Designing a minibinder for rice glutaredoxin-S11

The target is the glutaredoxin domain of monothiol glutaredoxin-S11 from Oryza sativa subsp. japonica.

Target sequence: EDRLKALISSAPVMLFMKGTPDAPRCGFSSKVVNALKQAGVSFGAFDILSDEEVRQGLKTYSNWPTFPQLYYKSELIGGCDIVLELEKSGELKSTLSE

Starting binder: MSLRERILEKLRKRFKEQAKKDGLEISDKKAEMFVEMLAHDVIEEYEKTGKLSIDQLVEKEIVEFFRIYKARVNQ

Predicted complex (target, then binder):
Amino acid sequence: EDRLKALISSAPVMLFMKGTPDAPRCGFSSKVVNALKQAGVSFGAFDILSDEEVRQGLKTYSNWPTFPQLYYKSELIGGCDIVLELEKSGELKSTLSE
Amino acid sequence: MSLRERILEKLRKRFKEQAKKDGLEISDKKAEMFVEMLAHDVIEEYEKTGKLSIDQLVEKEIVEFFRIYKARVNQ
């Protein structure tokens, strides 16, 4: 959908999460926020709890059933598990800088 | 036993059953992470709406998860 594409492209690194970066509402969303901050990555965020249509639409759009969802240049990088794996391997910043 | 722990226990059982039924190999670490994410969704909807029982919510979340996950793995 056009609205989903607009949200995904609103920043080069775009996080769809439960809550906001200053007030995460889920531990998994919090972990992704902390990983991005520790890597020094600037990111946009969207609180999917604020918009059920976006929340459900992204599951179908991305073929990924959980949140958080992290996008880079409008492509799904992954959810919490992928982000934490990249952080552990030291590849998070380099992946999001290409 | 707390509500969260009961939900996690039900989700772990259903997650394992559905993964086996669908022929999917999911590591214990990933399975537990997904189960915790689903538990958060179950608790959220249960507390917000109260329309479905815990068993109904667990089943709903498991079916939706595997429908989407299986489609992604096969593509």

All structures and binding changes described here are computed predictions, not measurements.

Q: With the starting binder as the template, what happens if we mutate F to R at position 34 and E to G at position 36?

A: Predicted binding is much weaker. In the template, these second-helix residues lie against the target's W64 and F28, respectively. The variant cannot be placed reliably, so we can only infer that losing an aromatic contact, putting flexible glycine in a helix, or both may be costly.

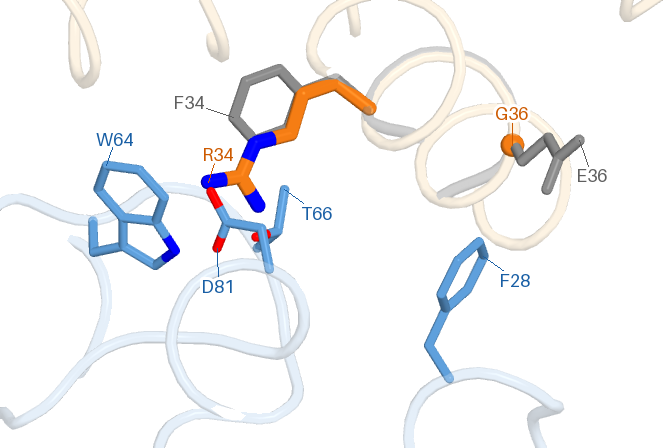
F to R at 34 and E to G at 36, overlaid on the template's pose near target F28 and W64, with old side chains gray, new ones orange and target residues blue. The close-ups each come from a single predicted structure, whose polar contacts are dashed; the text counts only contacts that most of the models share.

Q: What about I to Y at position 68, in the third helix?

A: Predicted binding is essentially unchanged, and the template stays. Tyrosine meets the same target residues as isoleucine: K59, N63, W64 and P65. Although the binder's F65 gains contact with target W64, the larger side chain at 68 seems to add little.

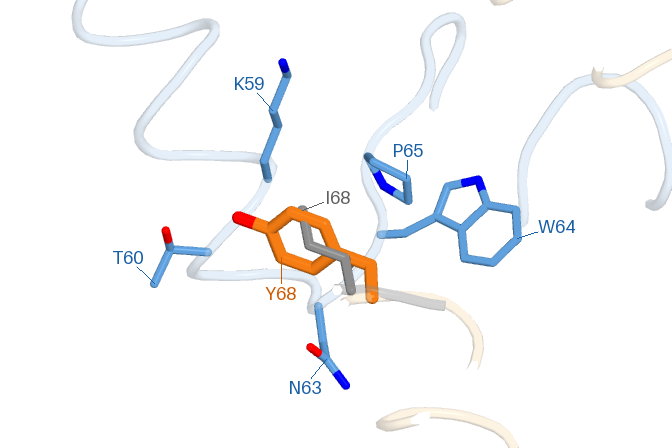
I to Y at 68, beside target K59, N63, W64 and P65.

Q: Farther along that helix, what does R to F at position 72 do?

A: It strengthens predicted binding, and this variant becomes the template. Arginine's hydrogen bonds to the backbone of target S62 and N63 disappear, but phenylalanine still rests against N63 and W64. Elsewhere, binder Y69 now touches target P65, and binder Q75 hydrogen-bonds to target N63. An aromatic ring may suit this loop better than a flexible, charged chain.

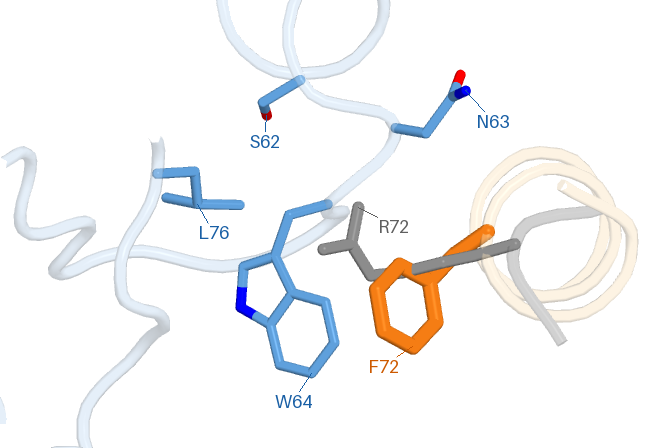
R to F at 72, with target S62, N63 and W64.

Q: Suppose we combine K to N at position 30 with A to Y at position 71?

A: Predicted binding is weaker. Lysine's salt bridge to target D81 gives way to a glancing contact from the shorter, neutral asparagine. Tyrosine reaches target N63 more fully than alanine does, but the contacts just gained by binder Y69 and Q75 vanish. Either mutation could be responsible.

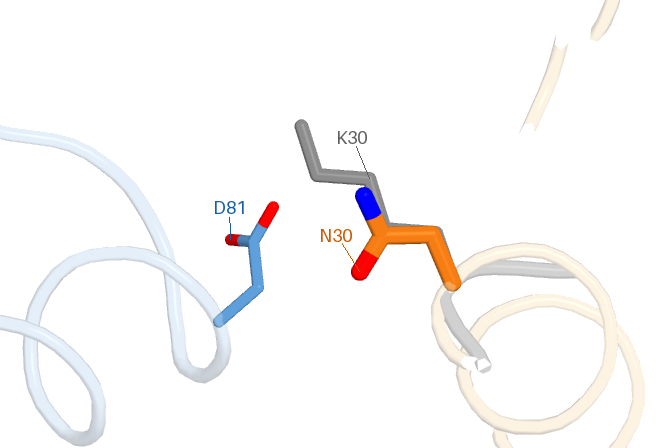
K to N at 30, near target D81.

Q: How does the binder fare with H to F at position 40 and D to L at position 41?

A: Its predicted binding is far weaker. The template's H40 hydrogen-bonds to target K18 and the backbone of R25, while its D41 forms salt bridges with target K18 and R55. Hydrophobic side chains can supply neither interaction, which is a plausible explanation, although the variant's placement is too uncertain to confirm it.

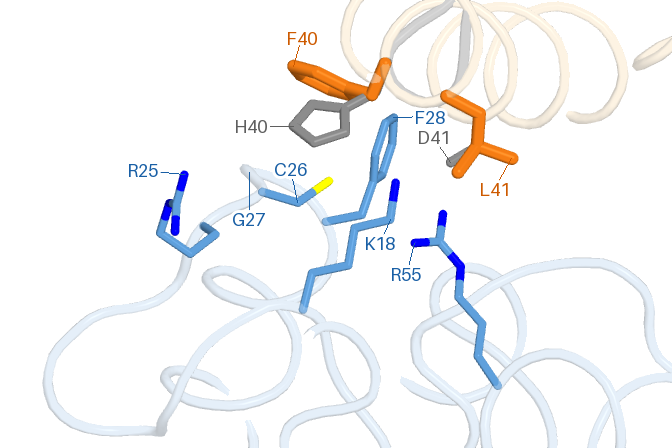
H to F at 40 and D to L at 41, overlaid on the template's pose near target K18, R25 and R55.

Q: What follows from E to D at position 44 and F to W at position 65?

A: The result is weaker predicted binding, with no dependable bound arrangement. In the template, E44 pairs with target K18 and R55, and F65 sits against target P65 and T66. Both mutations preserve chemical class, but a shorter acid may fall short of its partners, and a larger ring may crowd the loop.

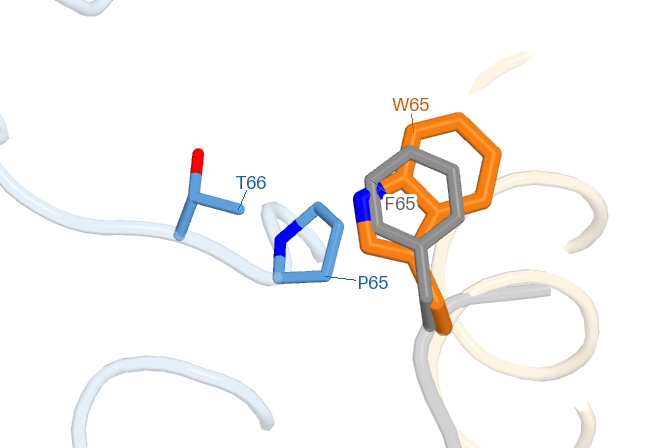
F to W at 65, beside target P65 and T66.

Q: And M to Q at position 37, together with F to Y at position 72?

A: Predicted binding is stronger, and both mutations carry forward. Glutamine keeps methionine's contacts with target F28 and T66 while adding a hydrogen bond to T66. Tyrosine stays against target N63 and W64, and binder A71 now meets N63 too. The new hydrogen bond is an appealing explanation, but neither mutation is tested alone.

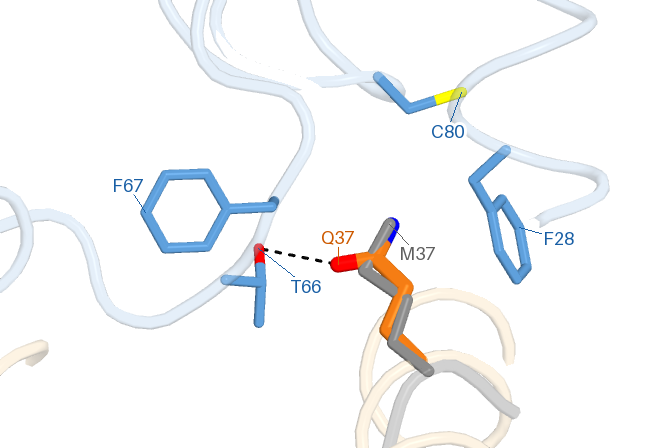
M to Q at 37, among target F28, T66 and F67.

Q: What do you expect from H to E at position 40 and D to W at position 41?

A: Predicted binding weakens sharply. Glutamate makes a salt bridge with target K18, and tryptophan spreads across target K18, I48, L49 and R55. However, the binder loses D41's salt bridges, E44's bridge to R55 and A71's contact with target N63. Added bulk appears a poor substitute for charge pairing at this basic patch.

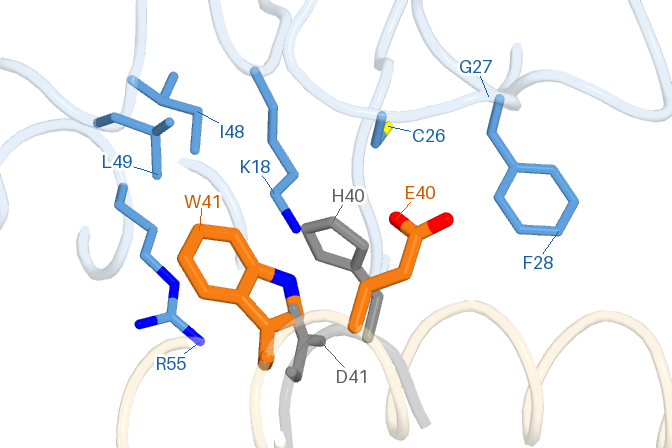
H to E at 40 and D to W at 41, with target K18, I48, L49 and R55.

Q: Where do M to H at position 33 and Q to N at position 37 take us?

A: To weaker predicted binding. Methionine spans target F28, C80 and D81, whereas histidine retains only F28. Asparagine still touches target F28 and T66, but hydrogen-bonds to the backbone of F67 in place of T66. Binder E44 also loses its bridge to target K18, and A71 its contact with target N63, so the cost may be spread around.

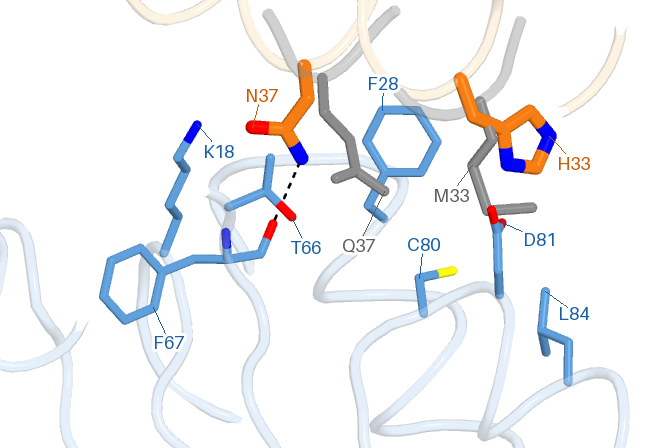
M to H at 33 and Q to N at 37, with target F28, T66, F67 and C80.

Q: What is the effect of K to R at position 30 and E to Q at position 36?

A: This variant has stronger predicted binding and becomes the template. Arginine preserves the salt bridge to target D81, and glutamine lies against target F28 as glutamate does. With the partners unchanged, the contacts do not explain the gain.

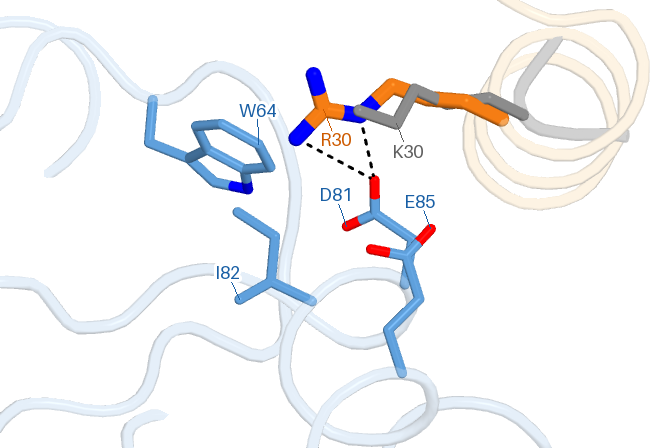
K to R at 30, near target W64, D81 and E85.

Q: How about R to I at position 30 with I to F at position 68?

A: Predicted binding becomes much weaker, and the binder's position is uncertain. Isoleucine cannot replace arginine's salt bridge to target D81. Position 68, which faces target K59 and the N63 to P65 loop, tolerates tyrosine in an earlier variant, so suspicion falls more on the lost charge.

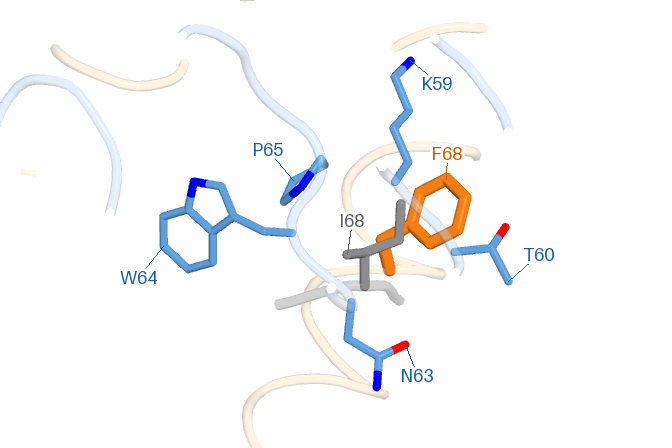
I to F at 68, beside target K59, N63, W64 and P65.

Q: What if we mutate L to T at position 38 and H to Q at position 40?

A: We get far weaker predicted binding. Glutamine only grazes target K18 and R25, giving up histidine's hydrogen bonds and its contact with target C26. Neither residue at 38 consistently touches the target, but threonine is less suited to helices than leucine and might disturb the binder's own fold.

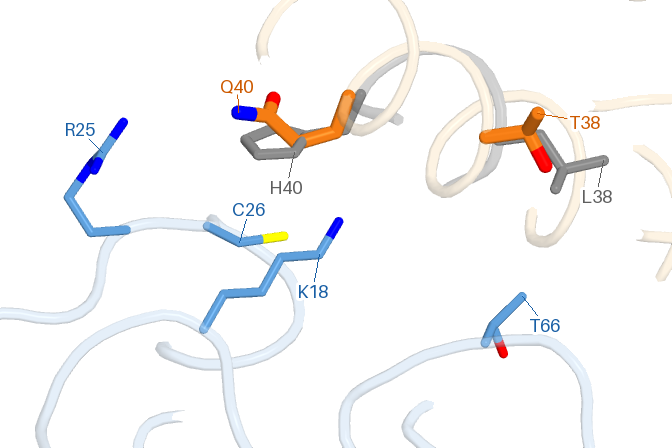
L to T at 38 and H to Q at 40, with target K18, R25 and C26.

Q: What does H to D at position 40 do on its own?

A: Predicted binding stays about level, and the template keeps histidine. Aspartate merely brushes target K18, C26 and F28, so histidine's hydrogen bonds appear dispensable, at least when an acid replaces it. That cautions us against blaming position 40 alone when it changes alongside another residue.

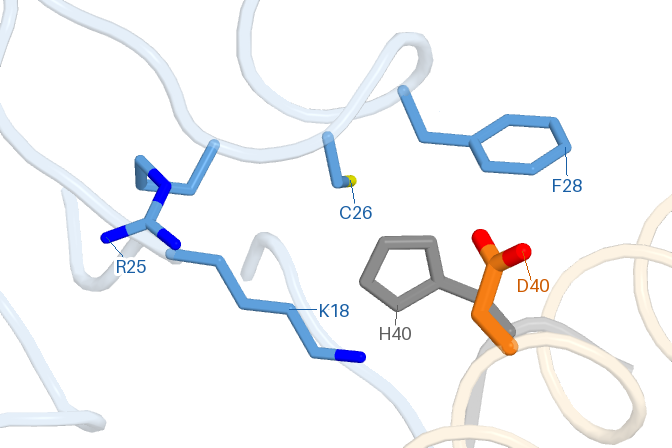
H to D at 40, near target K18, C26 and F28.

Q: What comes of Q to F at position 37 and H to Y at position 40?

A: Predicted binding is much weaker. Phenylalanine contacts target K18, F28, T66 and F67 but lacks the hydrogen bond to T66. Tyrosine lies against target C26 and F28, exchanging histidine's hydrogen bonds for bonding to the backbone of G27. Binder K29 also moves clear of the like-charged target K88. Perhaps the rings fit poorly where polar groups sit in the template.

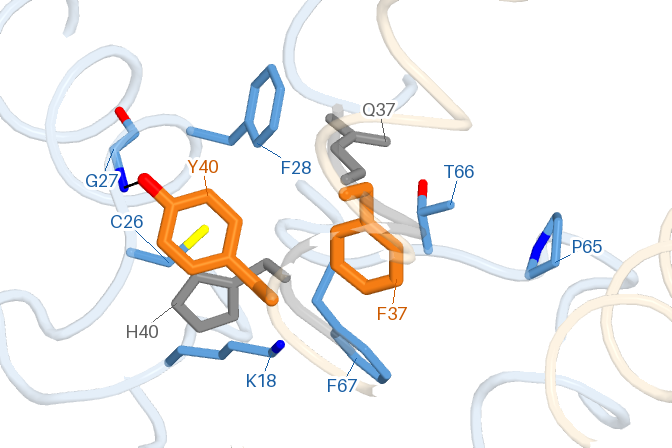
Q to F at 37 and H to Y at 40, among target K18, G27, F28 and T66.

Q: How do E to Q at position 44 and Y to V at position 72 compare with the template?

A: They give far weaker predicted binding and no trustworthy placement. Glutamine removes the charge that pairs with target K18 and R55, while valine removes the ring lying against target N63 and W64. Either loss could matter.

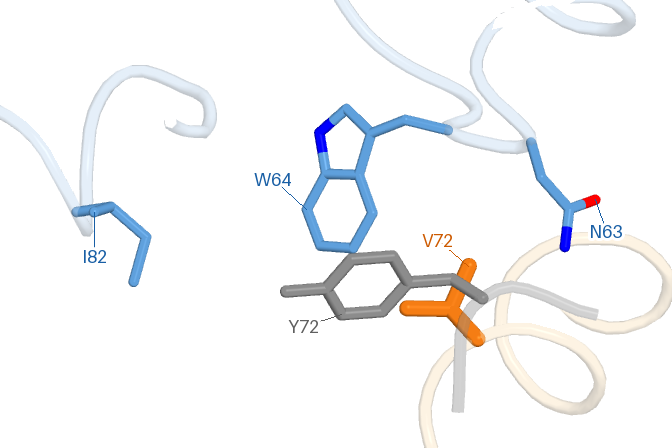
Y to V at 72, near target N63 and W64.

Q: Suppose the mutations are Q to K at position 37 and F to L at position 65?

A: Predicted binding weakens greatly, and the new contacts cannot be read with confidence. Lysine puts a positive charge where glutamine hydrogen-bonds to target T66, possibly too near target K18. Leucine replaces the ring facing target P65 and T66, and its share of the effect is unknown.

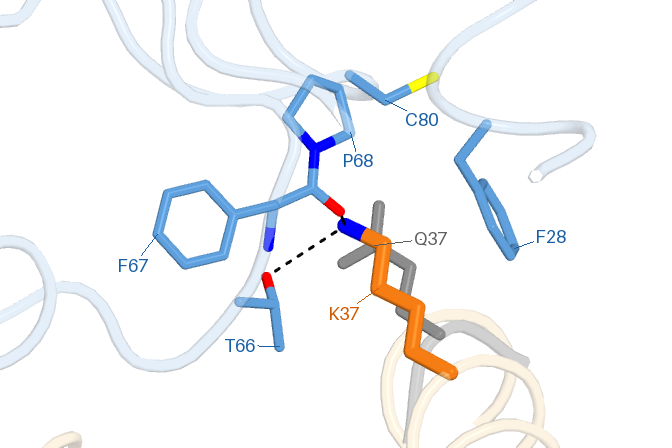
Q to K at 37, with target F28, T66 and F67.

Q: What happens with D to P at position 28 and F to S at position 65?

A: Predicted binding is much stronger, and both mutations are kept. Binder position 28, in the second helix, has no lasting target contact before or after. Serine touches target P65 but gives up T66. Meanwhile, binder R30 gains contact with target W64, binder F34 reaches target P65, and binder K29 no longer sits near target K88. A small residue at 65 may let its neighbors settle closer, or proline may adjust the helix; the pair does not tell us which.

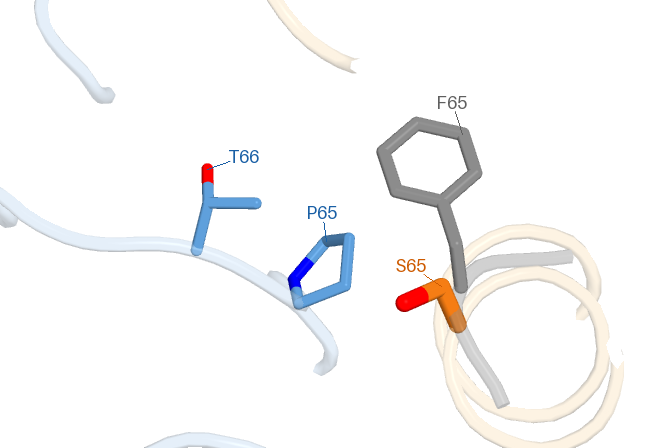
F to S at 65, beside target P65 and T66.

That variant is the best overall, with a confidently modelled interface and much stronger predicted binding than the starting binder.

Final sequence: MSLRERILEKLRKRFKEQAKKDGLEISPKRAEMFVQQLAHDVIEEYEKTGKLSIDQLVEKEIVESFRIYKAYVNQ

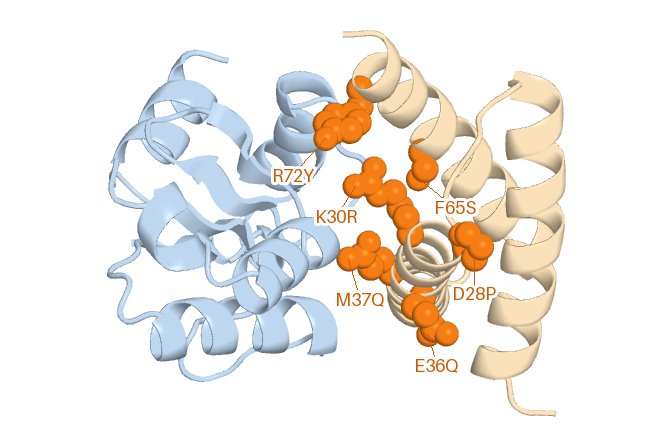
The final complex, with the target pale blue, the binder pale orange and side chains that differ from the start as orange spheres.

What, then, does this target want? The predictions favor complementary charges: acids at binder positions 41 and 44 facing target K18 and R55, and a basic residue at 30 facing target D81. Binder K29 and E64 also pair with target E85 and K59, respectively, though neither is varied. Around target F28, they favor methionine at 33 and glutamines at 36 and 37, with the last hydrogen-bonding to target T66 and the backbone of F67.

Along the target's N63 to T66 loop, the favored binder offers aromatic rings at 34, 69 and 72, isoleucine or tyrosine at 68, and a small serine at 65, accompanied by proline at 28. Position 40 accepts histidine or aspartate. The predictions discourage neutralizing the salt bridges, putting bulky hydrophobic groups against the basic patch, and removing the rings at 34 or 72. Most of these preferences come from paired mutations, so they are firmer for the combinations than for any single residue.